A minibinder for a 4,5-dioxygenase

The site on this 4,5-dioxygenase from Pseudomonadota posed a mixed chemical problem. Charged arginines, polar histidines and greasy side chains lay close together, many of them on loops, and a binder had to accommodate them all on a small surface. All structures and binding effects described here came from computation alone, with nothing measured.

Target sequence: MSDRPSDSEGVDRPDAVPSATPGGIKSVGGTGASPATTGGGIEGWHAHLYYATPEERAVAAEIREAIAALFPAAMLGRWRDQPVGPHPMAMYQVPFTPELLPALLPWLALNRRGLTVLVHPETGRQRADHSAHALWLGAVLPLKLDSLPE

Starting binder, 68 residues: RRVKMIAQEVYDIVQEFKKNSGGLSLREFVEYKYREFLKENGAPEYEDFDKDLEAYVEEAKDFLENPL

The two are predicted to dock like this:
């Protein structure tokens, strides 16, 4: 049970409640894009690394440094220590191009050190990208989908 | 008296901009919304307005270029 205090600080972990499909895991099996999406497919990807405590933030920082060294083509977003947009807890994003996915995704799976990671495509359909198309490593967090345009 | 917006408020401004900019640039839209924010919070003549505005414009650009 994650009983971390205070949701207002942005480093607290919300309960990891599946928002759409209990027991549904969107690992390797999801081909999130469809021919009806922008550009006929996936234009890019985001990883989001979540943390709730100062200890988890320190782990996230080590992972961030490793990503910078091992995957210099990936972009490193700002630290978001307060919830913002669809994200119910603290995180940073890692935008990257589709050709990096075969290297970065397995690395995250093996090296996330227990942190929850969201990996999603950019298809032009933001809500679907954060739901039906999403890949979760670890918990499935209750994203605030209504903060996103369709 | 609150004179600083939080990231969620800047994010909401960007979503509003994307729906209807009213013909304004992103910078003009953020400035308009920040002046409204300060007026609503009783601080329309806030001394550090220009410094904080620049930070919010940069954050808004980030939200626009790298959506969450």
């Amino acid at each position: 049970m994650s009983d971390r205090p205070s949701d207002s600080e942005g480093v607290d972990r919300p309960d990891a409640v599946p928002s759409a499909t209990p027991g549904g895991i969107k690992s390797v099996g999801g081909t999130g894009a469809s021919p009806a999406t922008t550009g006929g497919g996936i234009e890019g990807w985001h990883a989001h690394l979540y943390y709730a405590t100062p200890e988890e933030r320190a782990v996230a920082a080590e992972i961030r440094e490793a990503i910078a060294a091992l995957f210099p083509a990936a972009m490193l977003g700002r630290w978001r220590d307060q919830p913002v947009g669809p994200h119910p807890m603290a995180m940073y994003q890692v935008p990257f191009t589709p050709e990096l996915l075969p290297a970065l995704l397995p690395w995250l799976a093996l090296n996330r050190r227990g942190l929850t990671v969201l990996v999603h495509p950019e298809t032009g359909r933001q809500r679907a990208d954060h739901s039906a198309h999403a890949l979760w490593l670890g918990a499935v967090l209750p994203l605030k989908l209504d903060s996103l345009p369709e | 008296r609150r004179v600083k917006m939080i990231a969620q408020e800047v994010y909401d401004i960007v979503q509003e901009f994307k729906k209807n900019s009213g013909g304004l640039s992103l910078r003009e839209f953020v400035e308009y919304k920040y002046r409204e924010f300060l007026k609503e919070n009783g601080a329309p003549e806030y001394e550090d307005f220009d410094k904080d505005l620049e930070a919010y414009v940069e954050e808004a650009k980030d939200f626009l270029e790298n959506p969450l």

In the starting model, the binder's first helix placed Gln8 and Tyr11 against the target's Val84–Gly85 loop. Its third helix offered Glu59, Asp62 and Phe63 around the target's Arg78 and Arg80, and its tail, Asn66 to Leu68, hydrogen-bonded through its backbone to the target's Gln93, His46 and His130. A script chose the changes, applying each round's pair to the running best, initially the starting binder.

In round 1, the binder carrying Asp62Glu and Pro67Gln underperformed the running best in predicted binding. The longer acid at 62 traded its salt bridge with the target's Arg80 for one with Arg78. In the tail, Gln67 kept the backbone bond to the target's His46 and added a hydrogen bond to Gln126, but the binder's Leu68 lost contact with the target's Met91. The new polar contact may not have repaid these losses.

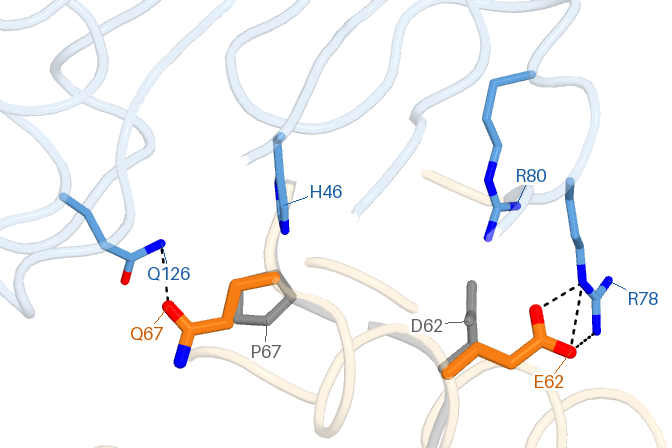
Asp62Glu and Pro67Gln near the target's His46, Arg78, Arg80 and Gln126, with old side chains gray, new ones orange and target residues blue. Only one of the repeated predictions is pictured each time, with dashes for its possible hydrogen bonds; the description keeps to bonds found in a majority of the models.

Round 2's binder, with Glu59Ala and Phe63Leu, was a weaker predicted hit than the running best. Alanine gave up the salt bridge to the target's Arg80 and only grazed Arg78. Leucine hardly reached Arg80, whereas the phenyl ring had rested against both it and Val84. The binder also shifted on the target, and either change could have contributed.

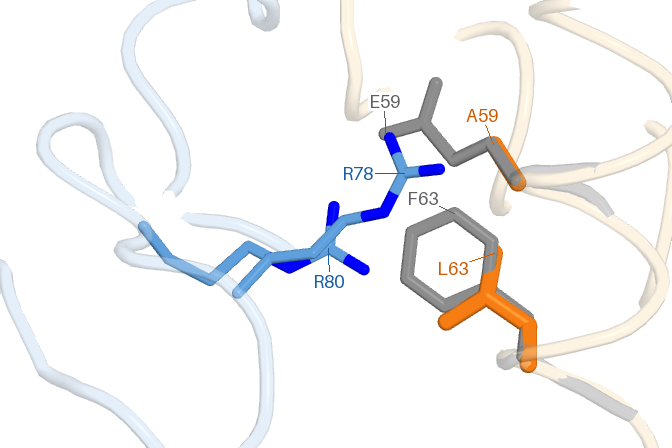
Glu59Ala and Phe63Leu beside the target's Arg78 and Arg80, with the old binder overlaid on the new pose.

The Tyr11His and Pro67Ser variant of round 3 was predicted to engage the target far less strongly than the running best. It could not be placed reliably, so its contacts were unknown. Tyr11 had covered the target's Val84 and Gly85 and hydrogen-bonded to the Ser147 backbone. A smaller ring there, a floppier tail without proline, or both might have been responsible.

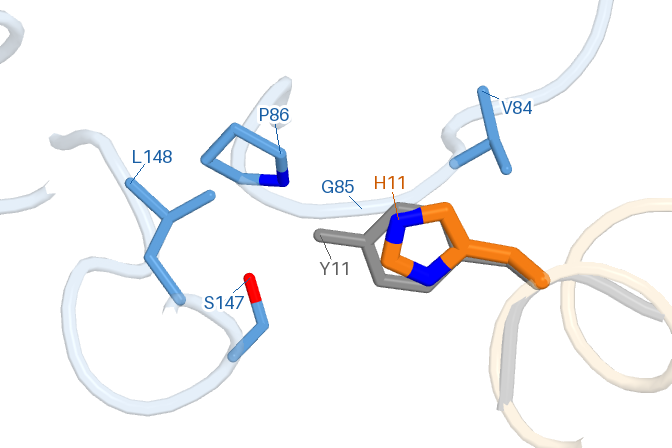
Tyr11His overlaid on the earlier pose, near the target's Val84, Gly85 and Ser147.

Following Gln8Lys and Leu68Tyr in round 4, predicted binding was sharply reduced. No dependable binding geometry emerged. Gln8 had hydrogen-bonded to the backbone of the target's Gly85, while Leu68 had nestled among the target's Val84, His87 and Met91. Lysine replaced a neutral amide with a charge, and tyrosine put a bulky, polar-tipped ring in place of a compact hydrocarbon.

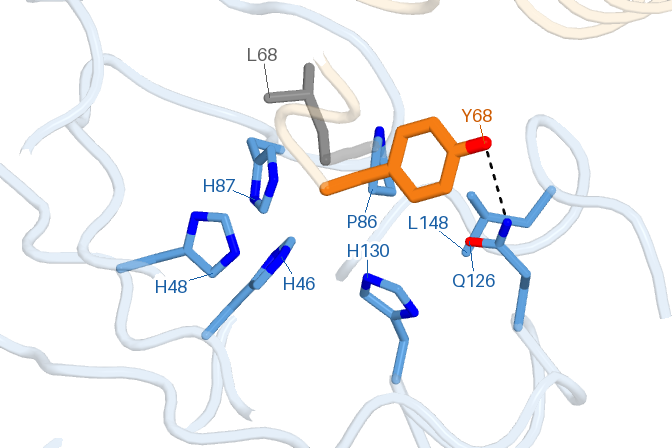
Leu68Tyr among target residues including His48, His87 and His130.

In round 5, the computed consequence of Ala7Ser and Phe63Leu was roughly preserved binding. Ser7, on the first helix, settled against the target's Val84, which alanine had only brushed. Leu63 again lost the ring's contact with Val84 and most of that with Arg80. Either the ring was dispensable or the serine compensated; the former would point to Glu59Ala as the costly change in round 2. The running best stayed unchanged.

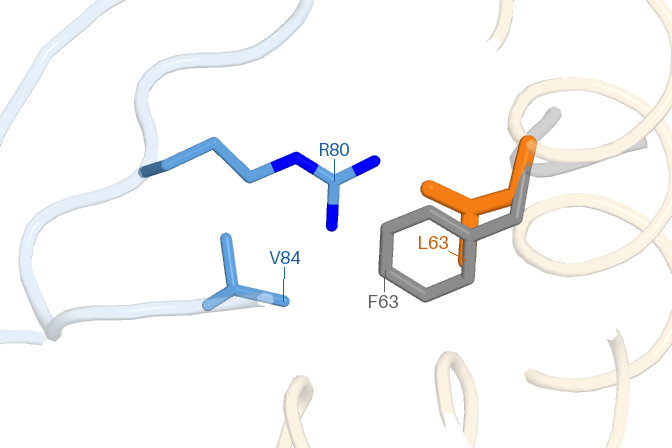
Phe63Leu beside the target's Arg80 and Val84.

Under round 6's Tyr32Leu and Glu59Asp, interaction with the target was predicted to be favoured. Position 32, on the second helix, made no lasting target contact in either form. Glu59 had formed a salt bridge only with the target's Arg80, but Asp59 paired with Arg78 too, and the binder's Asp62 came to lie against Arg78. The shorter acid plausibly held its charge where the arginines could share it, although an indirect effect of Leu32 remained possible. Both changes were carried forward.

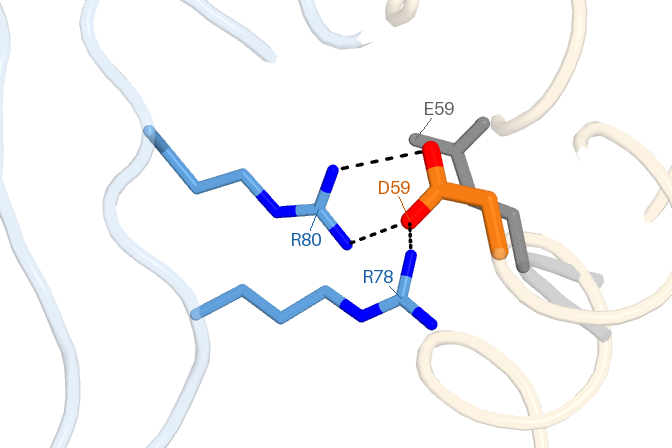
Glu59Asp with the target's Arg78 and Arg80.

With Ala7Ser and Gln8Tyr, the round 7 binder fell far short of the running best in predicted binding. Its position on the target was unresolved. Since Ser7 had been tolerated in round 5, suspicion fell on Tyr8, whose large ring was unlikely to reproduce glutamine's hydrogen bond to the target's Gly85 backbone.

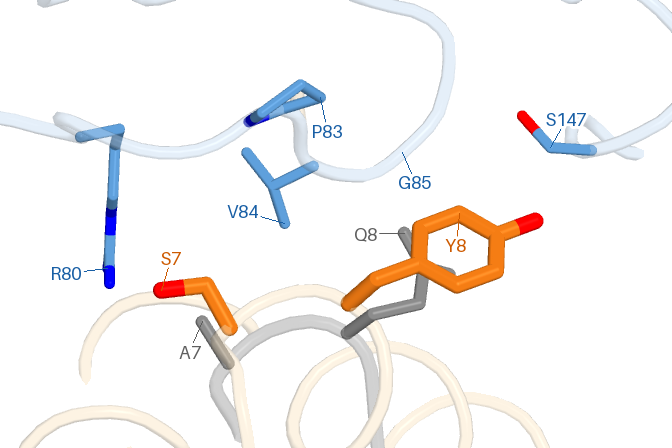
Ala7Ser and Gln8Tyr near the target's Val84, Gly85 and Ser147.

Round 8 paired Asp59Ala with Leu68Arg and gave a much weaker predicted hit, without a trustworthy placement. Alanine removed the charge that had paired with the target's Arg78 and Arg80. Arginine brought a positive charge to the spot where leucine had met the target's Val84, His87 and Met91. Either could have disrupted the interface.

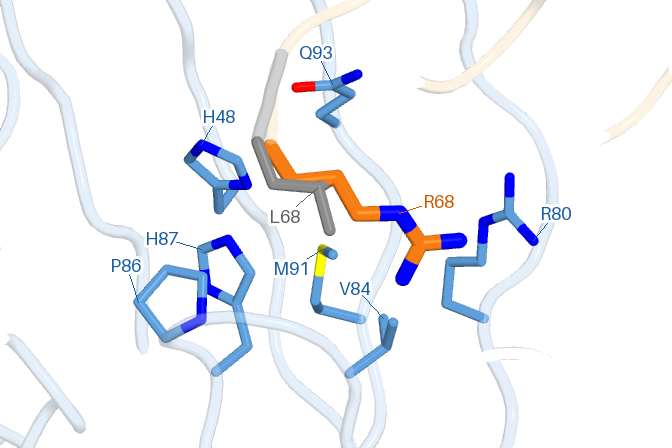
Leu68Arg overlaid on the earlier pose, near the target's Arg80, Val84, His87 and Met91.

In round 9, the Asp59Glu and Pro67Asn variant was modelled as engaging the target much less strongly than the running best. Restored glutamate kept the salt bridge to the target's Arg80 but merely leaned on Arg78, and the binder's Asp62 lost its close contact with Arg78. Asn67 retained the bond to the target's His46 and touched Gln126, yet neighbouring Asn66 lost its backbone bond to the target's Gln93. Proline's rigid ring may have helped keep the tail aligned.

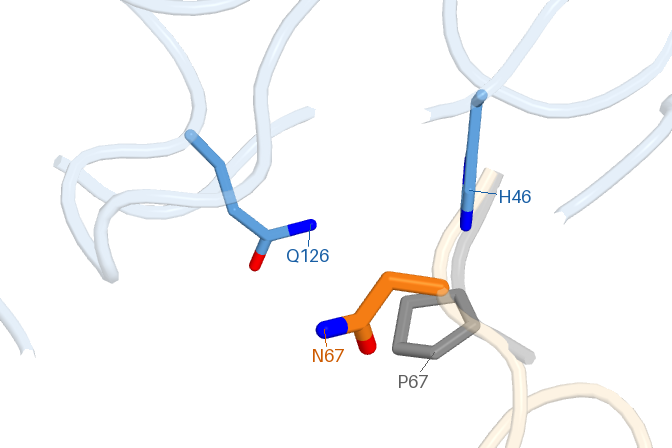
Pro67Asn near the target's His46 and Gln126.

After Gln8Phe and Tyr11Thr in round 10, computed binding dropped steeply, and no arrangement of the complex was reliable. Phenylalanine's side chain could not hydrogen-bond to the target's Gly85, and threonine offered little surface to replace the tyrosine ring over Val84 and Gly85. The first helix had probably lost its hold on that loop.

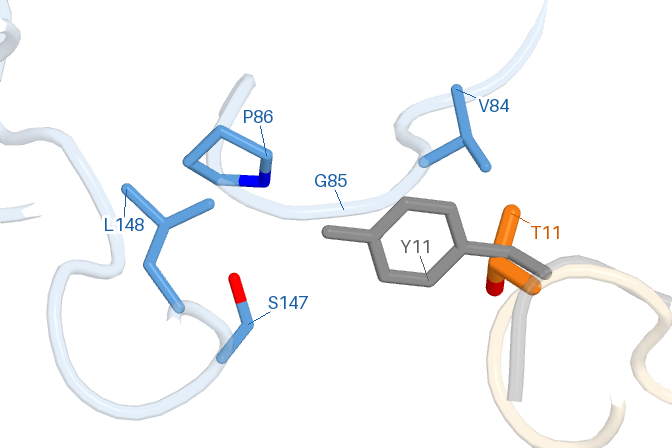
Tyr11Thr overlaid on the earlier pose, near the target's Val84, Gly85 and Pro86.

The predicted consequence of round 11's Tyr11His and Gln15Val was weakened binding. His11 still met the target's Val84 but no longer covered Gly85, and Val15 lost glutamine's faint contact with the target's Pro149. Meanwhile the binder's Gln8 moved against the target's Val84, and Asp59 replaced Asp62 in leaning on Arg78. As with the earlier changes at 11, a smaller side chain seemed to cover the loop less well.

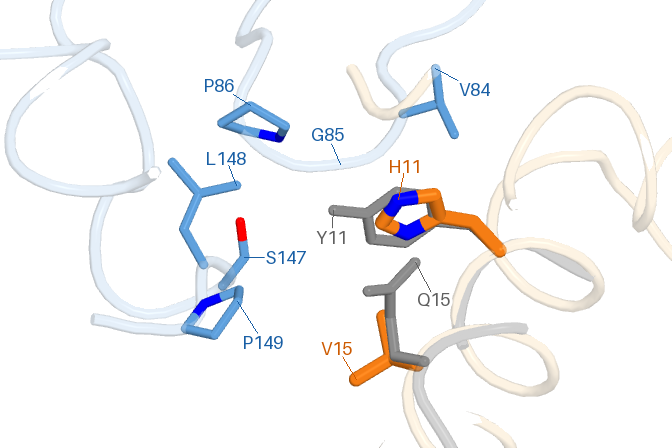
Tyr11His and Gln15Val near the target's Val84, Gly85 and Pro149.

With Glu58Ala and Asp59Ala in round 12, the interaction was predicted to be strongly disfavoured. Position 58 only skimmed the target's Arg78 before and after, whereas Ala59 lost the salt bridges to Arg78 and Arg80 and made no lasting contact. Those pairings were the likeliest cause, though the third helix had also shed negative charge at 58.

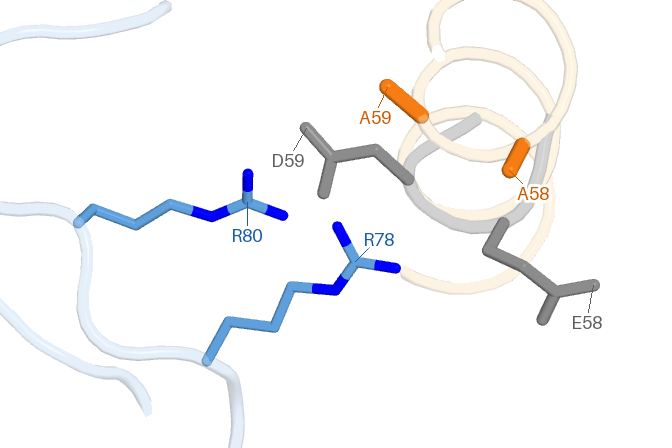
Glu58Ala and Asp59Ala facing the target's Arg78 and Arg80.

Round 13's binder, carrying Ala55Ser and Leu68Met, trailed the running best in computed binding. Position 55, on the third helix, stayed clear of the target. Met68 kept leucine's contacts with the target's Val84, His87, Met91 and His130 and also reached Arg80, so the contacts did not explain the decline. Methionine's flexibility or serine's lower helix propensity might have mattered.

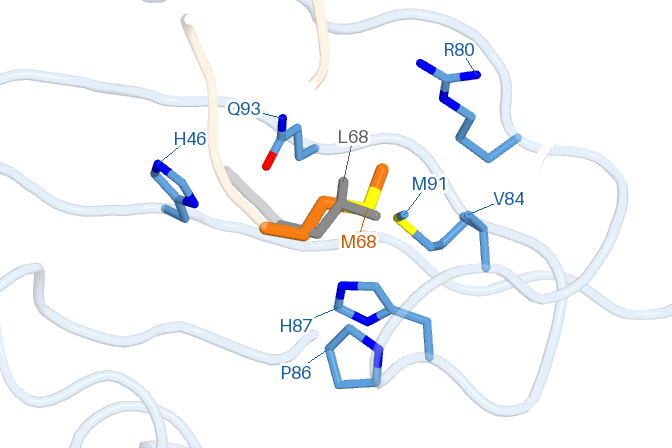
Leu68Met among target residues including Arg80, Val84, His87 and Met91.

Gln8Val with Asn66His, in round 14, made a far weaker predicted hit than the running best. Val8 lost the hydrogen bond to the target's Gly85 and scarcely met Val84. His66 kept asparagine's contacts with the target's Met75 and Gln93 and added Pro95, while the binder's Asp59 again took over from Asp62 against the target's Arg78. The missing Gly85 bond was the clearest loss, consistent with the other replacements of Gln8.

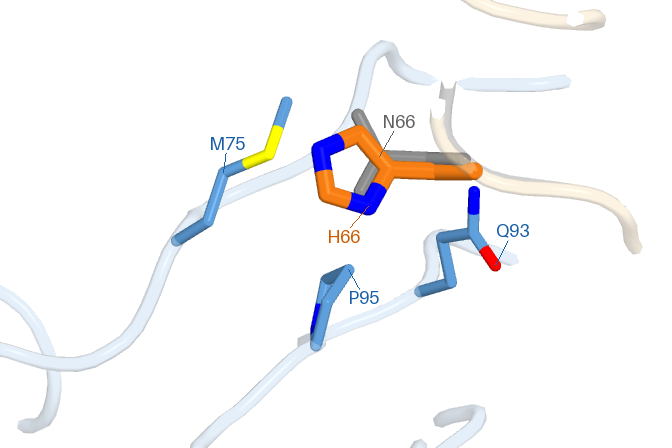
Asn66His beside the target's Met75, Gln93 and Pro95.

The Phe63Tyr and Leu68Lys variant of round 15 was expected to engage the target far less strongly than the running best. It found no convincing position. Tyrosine added a hydroxyl to the ring that had lain against the target's Arg80 and Val84. Lysine, like arginine earlier, put a charge in leucine's largely nonpolar niche, a plausible but unproven cause.

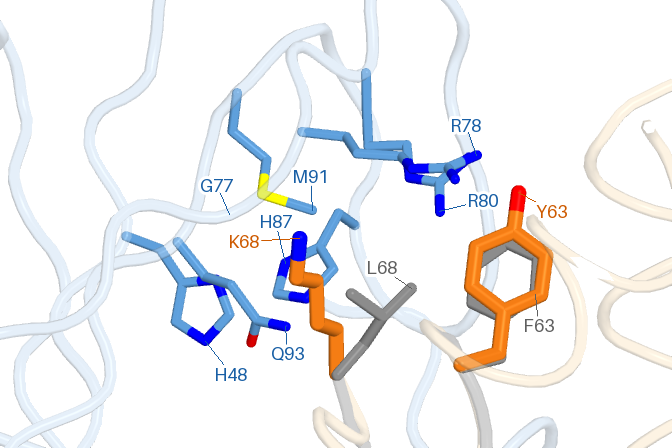
Phe63Tyr and Leu68Lys overlaid on the earlier pose, near the target's Arg78, Arg80, His87 and Met91.

Following Pro67Ala and Leu68His in round 16, modelled binding was reduced. The binder shifted, and Ala67 lost the bond to the target's His46. His68 left the target's Met91 to lie along the Val84–His87 loop and Leu148, hydrogen-bonding to His87 and, through its backbone, to His48, His120 and His130. The first helix moved toward the target's Ser147–Pro149 stretch, with Gln8 and Tyr11 giving up their contacts at Val84 and Gly85. The tail's new bonds apparently came at that helix's expense.

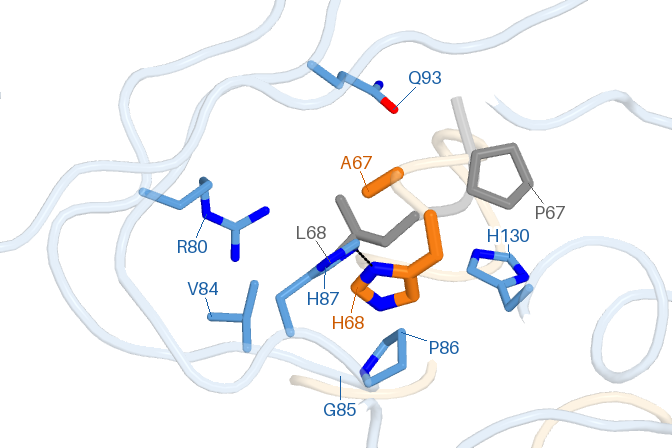
Pro67Ala and Leu68His near the target's Val84, Gly85, His87 and His130.

In round 17, the computed consequence of Asn20Asp and Glu58Asp was strengthened binding. Loop position 20 made no sustained target contact either way. Glu58 had only skimmed the target's Arg78, but Asp58 formed a salt bridge with it, and the binder's Asp62 gained one too. A shorter acid again seemed to suit the arginines, though the added charge at 20 might also have helped. Both changes were kept.

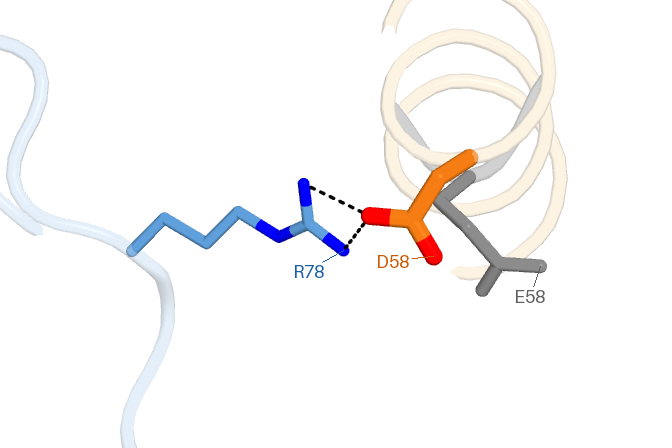
Glu58Asp beside the target's Arg78.

Under Ala7Leu and Tyr46Ser in round 18, the interaction was predicted to be disfavoured. Leu7 pressed against the target's Arg80 and Val84, which alanine had only brushed, while the binder's loop position 46 had no lasting target contact before or after. The contacts left the result unexplained; leucine may have crowded the site, or the tyrosine may have supported the binder's fold.

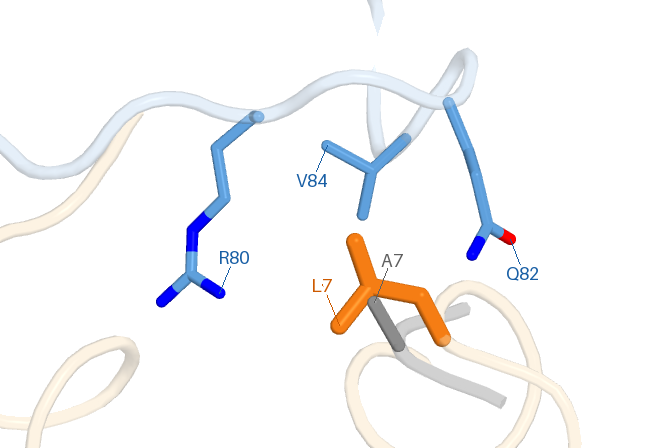
Ala7Leu near the target's Arg80, Gln82 and Val84.

The best design overall came from round 17 and carried Asn20Asp, Tyr32Leu, Glu58Asp and Glu59Asp. It surpassed the starting binder in predicted binding, with a confidently modelled interface.

Final binder: RRVKMIAQEVYDIVQEFKKDSGGLSLREFVELKYREFLKENGAPEYEDFDKDLEAYVDDAKDFLENPL

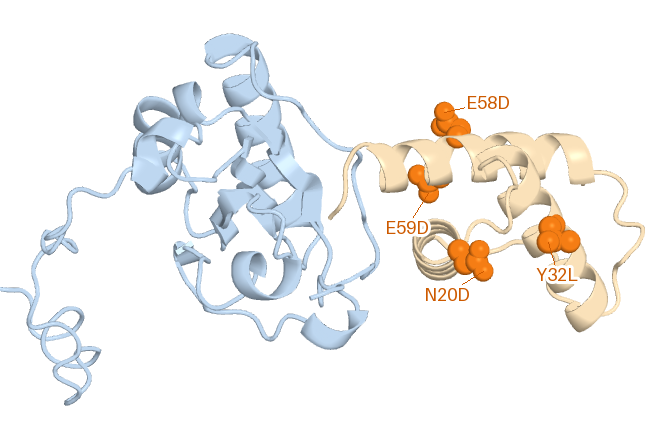
The final complex, with the target pale blue, the binder pale orange and side chains that differ from the start as orange spheres.

Because changes came in pairs, the lessons for single positions were inferences. The predictions favoured short acids at binder positions 58, 59 and 62, clustered around the target's Arg78 and Arg80. On the first helix they favoured glutamine at 8 for the target's Gly85 backbone and tyrosine at 11 to cover Val84 and Gly85. In the tail they favoured proline at 67 and leucine at 68, the latter against the target's Val84, His87 and Met91, with the backbone of Asn66 bonded to the target's Gln93. Phe63 lay against the target's Arg80 and Val84, though leucine was tolerated there alongside Ser7. The predictions argued against removing the acid at 59, replacing Gln8 or Pro67, shrinking Tyr11, or putting a charged or aromatic side chain at 68.